User: This site on Loigolactobacillus dihydrofolate reductase mixes oily side chains with charged ones and exposed loop backbone. How can one minibinder satisfy all three?

Target: MALKQLAYIWAEDQAHTIGLNGQLPWHLPADMHYFKTTTQDNLVIMGRRTFASFGGRPLPQRVNIVLTHQMDFKAPENVIVCHTKADVLQTAAQYPDQIPFIIGGATLYELFKQDVQLLYVTRIQTRVTGDTKMPALDWTAFQLQQQQTYLADDKNRYAYTFECYQRK

Starting binder: MTEEQREKVRQNVIDFLRDLDEEVNEEDIDKAFEILGEENKSYRSPSFILALILYVEDLKRKR

The predicted pose of the binder on its target:
């Protein structure tokens, strides 16, 4: 089952770092705001570790899907638990007017990389110490649709670029 | 979460909201803490702060 709008959203540094010890390795309010406005009223699809990093509760104003192979995983109300890639795709297809965003971690980005149609990446102009990198994507299969670069300021330590790509 | 840790997280949420020129309502922050609980060991992480901010915004919307 193929989704027309399956999307990735993530932020990475210049070395493609996306995490350290299961968490984002930076604090960038502009990127947090971008995540909020981009995913609001849509679906967010995440692994168990990412769900735990948000406090083990669903992100409000969004349909929350947690993908885990743990069959006895107990989730709060208003969290949809899926156990396979096919379950995720089938579940997301029930929301045809909403964009299904994969929001991490690296295992989910790897799992869906042949299915993803839209890439929302924040390029952060720094190199941080991290233990997790974004899996390699075939960027030649995607075309840049939008980009906007911002300089560092008193609230955002690093310069950053929001980029959106669509699969050709 | 200790009282000291909670106050640091609260201040991070307040600073974040001010950085975005958004309303700071401490009652909404307190309610967001109640919803997410205090047992999350990632309480200083940007992900947990983001979750708190999202609940603060959701509570504001419902007011």
């Amino acid at each position: 089952m193929a989704l027309k709008q399956l999307a990735y959203i993530w932020a990475e540094d210049q070395a493609h770092t996306i995490g350290l010890n299961g968490q984002l390795p930076w604090h960038l309010p502009a990127d947090m705001h971008y995540f909020k406005t981009t995913t609001q009223d849509n679906l967010v699809i995440m692994g168990r570790r990412t769900f735990a990093s948000f406090g083990g509760r669903p992100l409000p104003q969004r349909v929350n899907i947690v993908l885990t192979h743990q069959m006895d995983f107990k989730a709060p109300e208003n969290v949809i638990v899926c156990h396979t890639k096919a379950d995720v795709l089938q579940t997301a297809a029930q929301y045809p007017d909403q964009i299904p965003f994969i929001i991490g971690g690296a295992t989910l980005y790897e799992l869906f990389k042949q299915d993803v149609q839209l890439l929302y990446v924040t390029r952060i102009q720094t190199r941080v110490t991290g233990d997790t990198k974004m899996p390699a994507l075939d960027w030649t299969a995607f075309q840049l649709q939008q980009q906007q670069t911002y300089l560092a300021d008193d609230k955002n330590r690093y310069a950053y670029t929001f980029e959106c790509y669509q699969r050709k | 979460m200790t009282e000291e840790q909670r106050e640091k997280v609260r201040q991070n949420v307040i600073d974040f909201l001010r950085d975005l020129d958004e309303e700071v309502n401490e009652e909404d922050i307190d309610k967001a803490f109640e919803i997410l609980g205090e047992e999350n060991k990632s309480y200083r992480s940007p992900s947990f702060i983001l979750a708190l901010i999202l609940y603060v915004e959701d509570l504001k919307r419902k007011r």

Advisor: The starting design lays its third helix along the target's Phe35, Phe54 and Pro60, while its first helix covers target Pro29 and Met32. All structures and binding effects discussed here are computed, not measured in a laboratory. Each candidate carries swaps in the binder and is compared with the best design so far, the reference.

User: What happens with alanine 51 to leucine, tyrosine 55 to asparagine and glutamate 57 to arginine?

Advisor: The candidate scores far below the reference. Originally, Ala51 rests on target Phe54, Tyr55 lies against target Arg57 and Pro60 and hydrogen-bonds to the Pro58 backbone, and Glu57 grazes target Lys36. The candidate cannot be placed reliably, so its contacts are unknown and no single swap takes the blame.

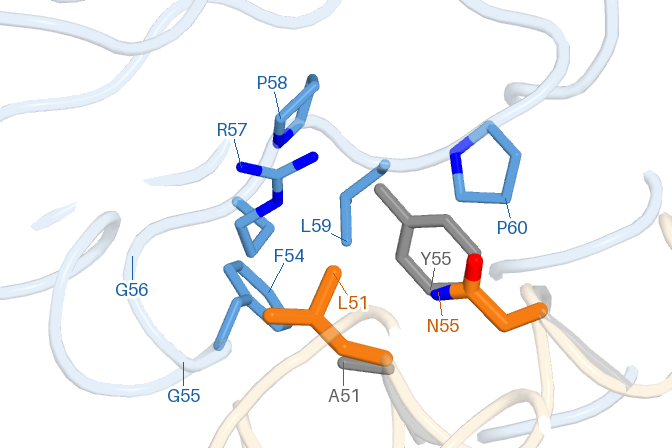
Alanine 51 to leucine and tyrosine 55 to asparagine, overlaid on the earlier pose, with old side chains gray, new ones orange and target residues, including Phe54 and Pro60, blue. Each close-up shows one of several predicted models, with close polar atoms joined by dashes; the description keeps to bonds found in a majority of the models.

User: And arginine 18 to lysine, isoleucine 35 to glutamate and serine 47 to phenylalanine?

Advisor: It ranks about the same. Glu35 gains a salt bridge to target Arg57, Phe47 adds target Leu24 to serine's contacts, and position 18 still only brushes target Lys155. Binder Tyr55 loses its contact with Arg57, perhaps offsetting the gains.

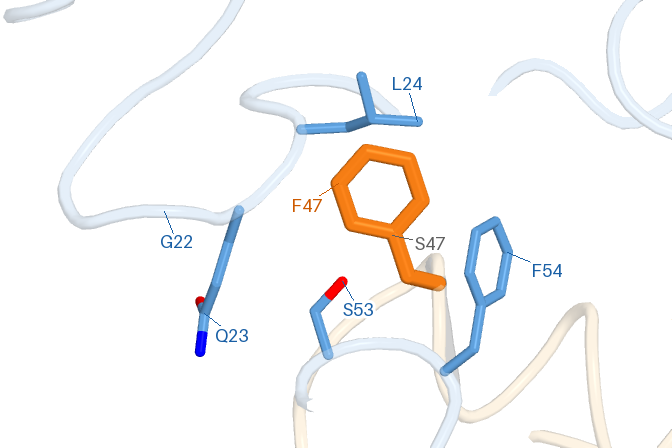
Serine 47 to phenylalanine, with target Leu24, Ser53 and Phe54.

User: Asparagine 40 to tyrosine?

Advisor: Predicted binding is essentially unchanged. In this binder loop, asparagine touches target Gly55, while the larger ring also reaches Ala52 and Gly56, to no evident benefit.

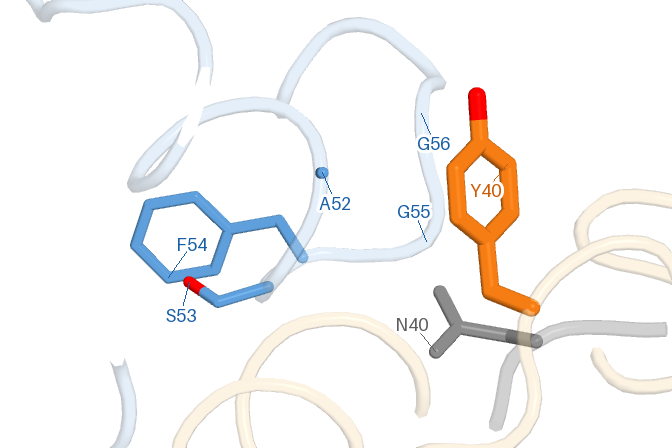
Asparagine 40 to tyrosine, with target Ala52, Gly55 and Gly56.

User: What about aspartate 19 to glutamate?

Advisor: It scores level with the reference. The longer acid on the first helix keeps target Lys155 and reaches Pro29. Elsewhere, binder Phe16 picks up target His33, but binder Asn40 leaves target Gly55.

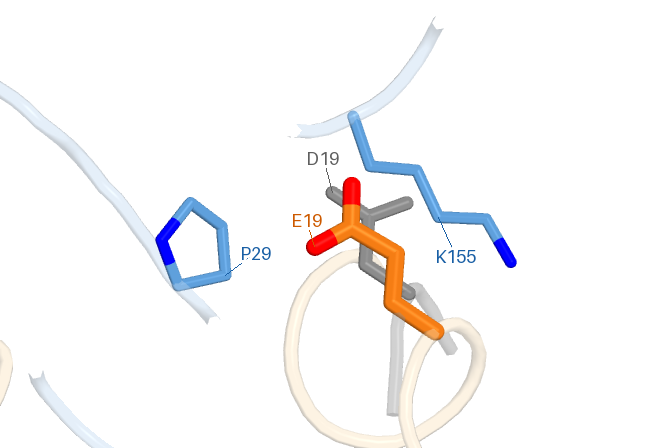
Aspartate 19 to glutamate, with target Pro29 and Lys155.

User: Arginine 10 to lysine, proline 46 to serine and serine 47 to proline?

Advisor: This candidate is predicted to bind more tightly and becomes the reference. At the start of the third helix, Pro46 simply leans on target Leu24. Ser46 keeps that contact, hydrogen-bonds to the Leu24 backbone and uses its own backbone to bond to target Gln23. Pro47 sits on target Ser53 and Phe54 as serine does, and position 10 has no lasting contact either way. Serine offers a hydroxyl and a backbone NH that proline lacks, a plausible source of the gain, though the swaps are not tested separately.

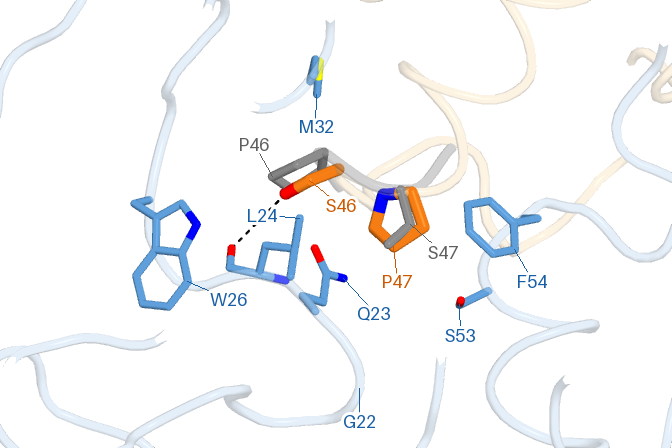
Proline 46 to serine and serine 47 to proline, with target Gln23, Leu24, Ser53 and Phe54.

User: How does tyrosine 55 to tryptophan fare?

Advisor: The modelled interaction holds steady. Tryptophan preserves the hydrogen bond to the target's Pro58 backbone and the packing against Pro60, while giving up Arg57. Either aromatic hydrogen-bond donor seems to serve.

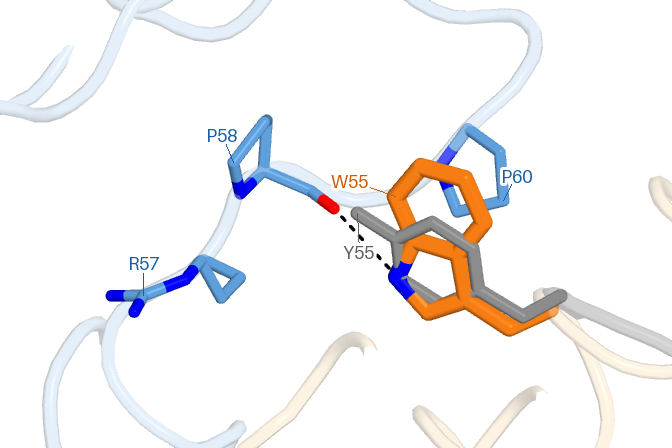
Tyrosine 55 to tryptophan, with target Arg57, Pro58 and Pro60.

User: And asparagine 40 to tyrosine on this reference?

Advisor: It ranks worse. Here Asn40 hydrogen-bonds to the backbone of target Gly55, whereas tyrosine finds no stable partner. Binder Ser42 also loses its bond to the target's Ala52 backbone. The swap may cost more now because asparagine has a hydrogen bond to lose.

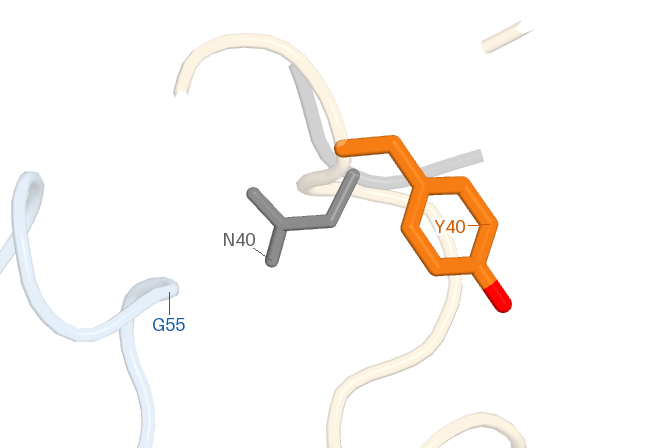
Asparagine 40 to tyrosine, with target Gly55.

User: Arginine 44 to leucine?

Advisor: That is expected to reduce affinity. Either residue only skims target Gln23, but binder Ser46 loses its backbone bond to Gln23, and binder Leu50 parts from target Phe54. The effect looks indirect, perhaps through a shift in the binder's loop.

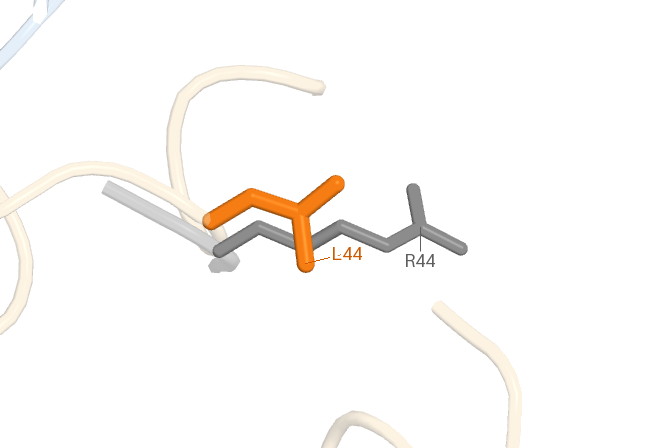
Arginine 44 to leucine, with no target residue near enough to draw.

User: What of phenylalanine 16 to glutamate, glutamate 22 to proline and glutamate 57 to methionine?

Advisor: The modelled interaction gets much weaker. Phe16 covers target His27 and Met32; Glu16 hydrogen-bonds to His27 and touches Pro29 but abandons Met32. Both salt bridges to target Lys36 vanish, as Pro22 makes no steady contact and Met57 merely rests against the lysine. Binder Asp19, Leu20 and Asn40 lose packing too. Lost oily cover and lost charge pairing could both contribute.

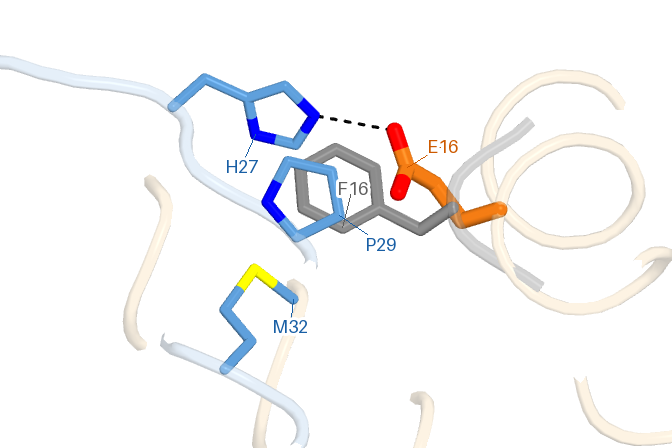
Phenylalanine 16 to glutamate, with target His27, Pro29 and Met32.

User: Arginine 61 to glutamine?

Advisor: The ranking hardly moves. Near the binder's end, packing against the target's Gln61 gives way to a hydrogen bond with it, apparently an even trade.

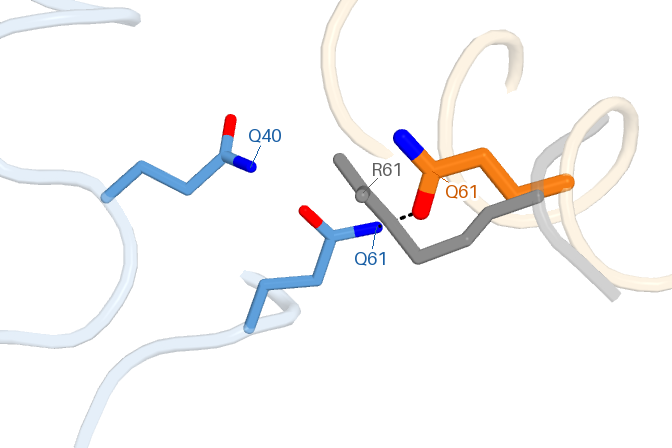
Binder arginine 61 to glutamine, with target Gln40 and Gln61.

User: What does serine 45 to asparagine do?

Advisor: The candidate is predicted to bind more weakly. Ser45 hydrogen-bonds to the backbone of target Ser53, while asparagine only grazes target Gln23, and binder Ser46 loses its backbone bond to Gln23. The short hydroxyl probably fits a spacing that the longer amide cannot.

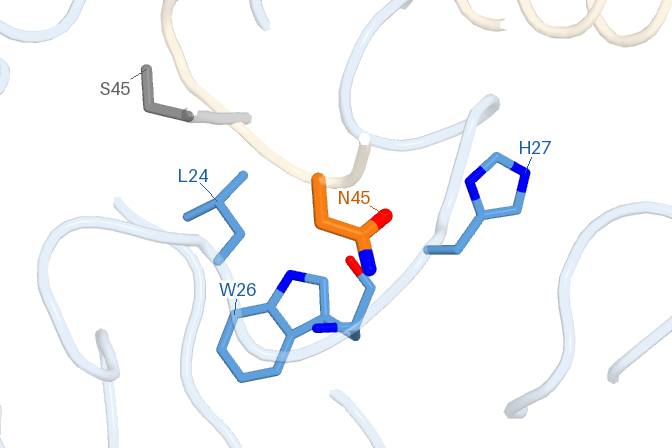
Serine 45 to asparagine, with the old binder overlaid on the new pose beside target Leu24, Trp26 and His27.

User: Alanine 51 to leucine by itself?

Advisor: It scores below the reference. Leucine reaches beyond target Phe54 to Arg57 and Leu59, but other contacts give way: binder Ser46 loses its bond to target Leu24, and binder Phe48 and Tyr55 leave target Gly55 and Arg57, respectively. The extra bulk may wedge the helix out of position.

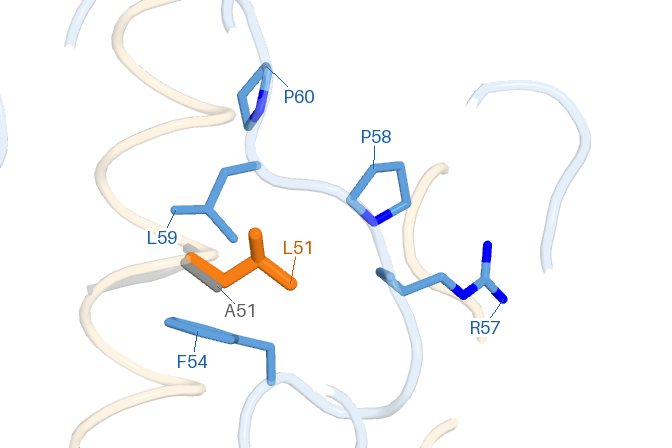
Alanine 51 to leucine, with target Phe54, Arg57 and Leu59.

User: Isoleucine 29 to valine, serine 42 to glutamate and proline 47 to histidine?

Advisor: Expected affinity stays about the same. His47 adds contact with target Leu24 and a hydrogen bond to Ser53, while Glu42 forfeits serine's bond to the target's Ala52 backbone. Binder Asp19 and Ser46 each lose a contact, and position 29 has no steady partner. Gains and losses may cancel.

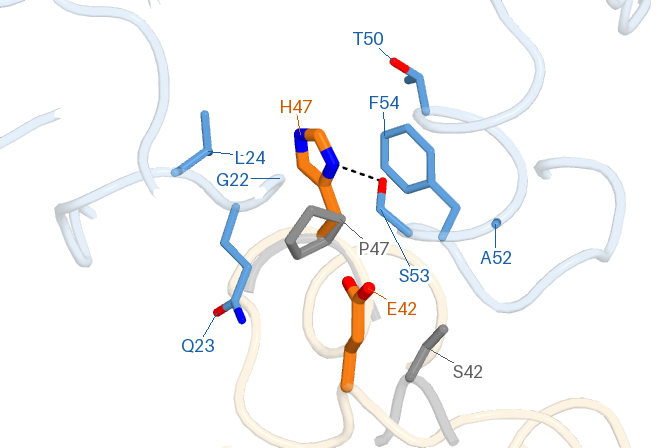
Proline 47 to histidine and serine 42 to glutamate, with target Leu24, Ala52 and Ser53.

User: And leucine 20 to methionine?

Advisor: This swap is expected to enhance affinity, and it is carried into the new reference. Leu20 touches only target Pro29, whereas Met20 spans Pro29, Met32 and His33. Its longer, unbranched side chain likely follows the surface of that target helix more closely.

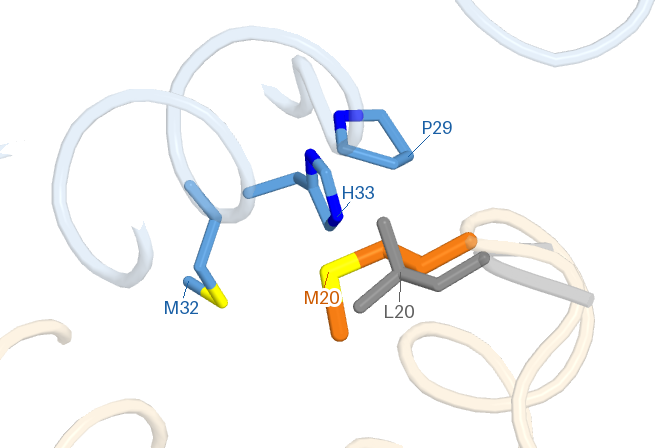
Leucine 20 to methionine, with target Pro29, Met32 and His33.

User: Arginine 61 to lysine?

Advisor: It ranks alongside the reference. Arginine brushes target Gln40 and Gln61, and lysine only Gln40. The charge is kept, and little contact seems to be at stake.

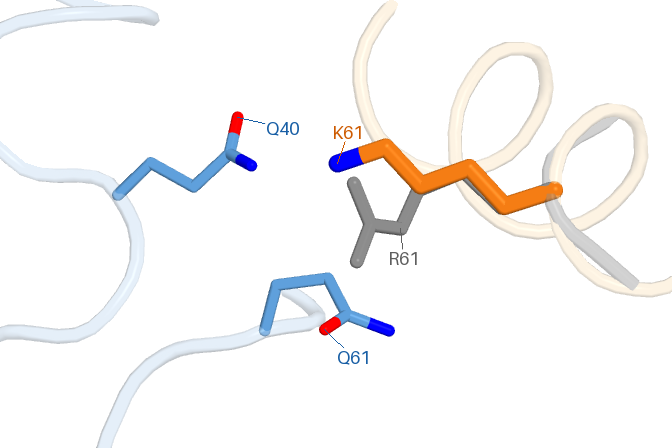
Binder arginine 61 to lysine, with target Gln40 and Gln61.

User: How about glutamine 5 to glutamate, leucine 50 to phenylalanine and isoleucine 53 to valine?

Advisor: Predicted binding weakens. Leu50 nestles among target Met32, Phe35 and Phe54, and phenylalanine keeps only the first two. Val53 loses isoleucine's faint touch on Met32, while position 5 has no regular contact. Binder Ser46 also loses packing against target Gln23 and Leu24, as does binder Glu57 against target Lys36. A rigid ring may fit this patch poorly, but that swap is not isolated.

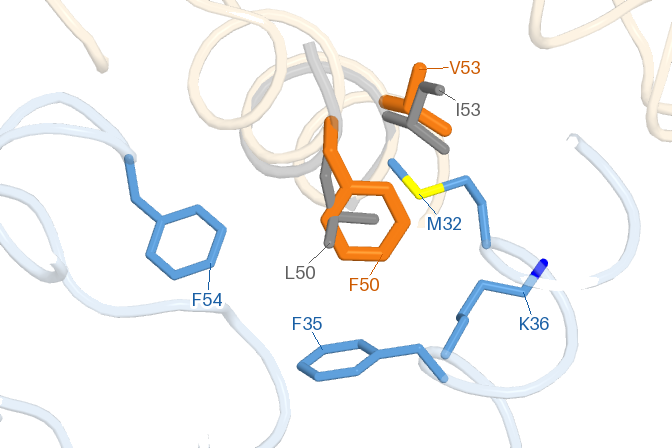
Leucine 50 to phenylalanine and isoleucine 53 to valine, with target Met32, Phe35 and Phe54.

User: And asparagine 40 to tyrosine with Met20 in place?

Advisor: It scores below the reference. Tyrosine lies against target Ala52, Gly55 and Gly56 but lacks asparagine's hydrogen bond to the Gly55 backbone. Broader contact apparently does not repay that loss.

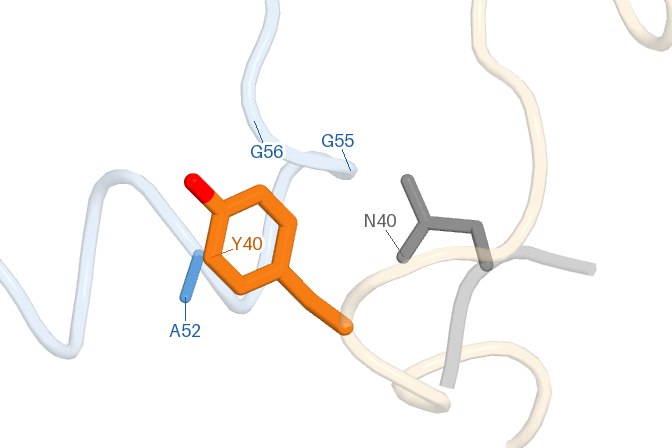
Asparagine 40 to tyrosine, with the old binder overlaid on the new pose beside target Ala52, Gly55 and Gly56.

User: Which design comes out best overall?

Advisor: The one combining arginine 10 to lysine, proline 46 to serine, serine 47 to proline and leucine 20 to methionine. It ranks far better than the start, and its interface is predicted with confidence.

Final binder: MTEEQREKVKQNVIDFLRDMDEEVNEEDIDKAFEILGEENKSYRSSPFILALILYVEDLKRKR

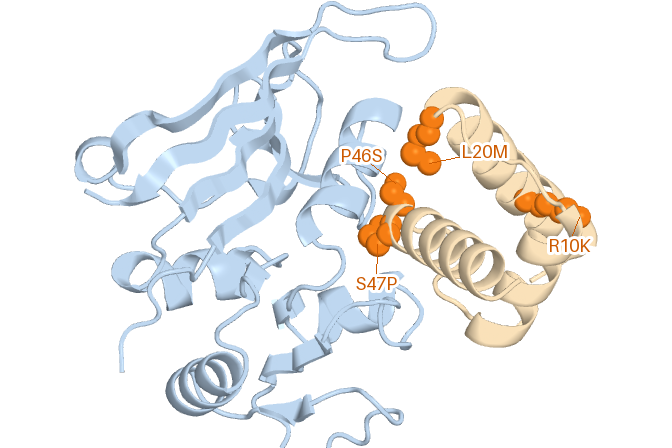
The final complex, with the target pale blue, the binder pale orange and side chains that differ from the start as orange spheres.

User: So what does this target want from a binder?

Advisor: For its oily surfaces, the predictions favor nonpolar side chains of fitting size: binder Phe16 and a flexible Met20 over target Pro29 and Met32, and binder Leu50 and a small Ala51 against target Phe54. Binder Leu54, never varied, sits by target Pro60, as does an aromatic hydrogen-bond donor at position 55.

For the target's exposed backbone, they favor compact polar residues, namely binder Asn40, Ser42, Ser45 and Ser46. For charge, they retain binder Glu22 and Glu57 beside target Lys36. Binder positions 47 and 61 appear tolerant.

They argue against added bulk at binder positions 40, 45 and 51, against leucine at 44, and against removing Phe16 and those two acids together. Extra contact tends not to help in these models when it displaces hydrogen bonds to the target's backbone.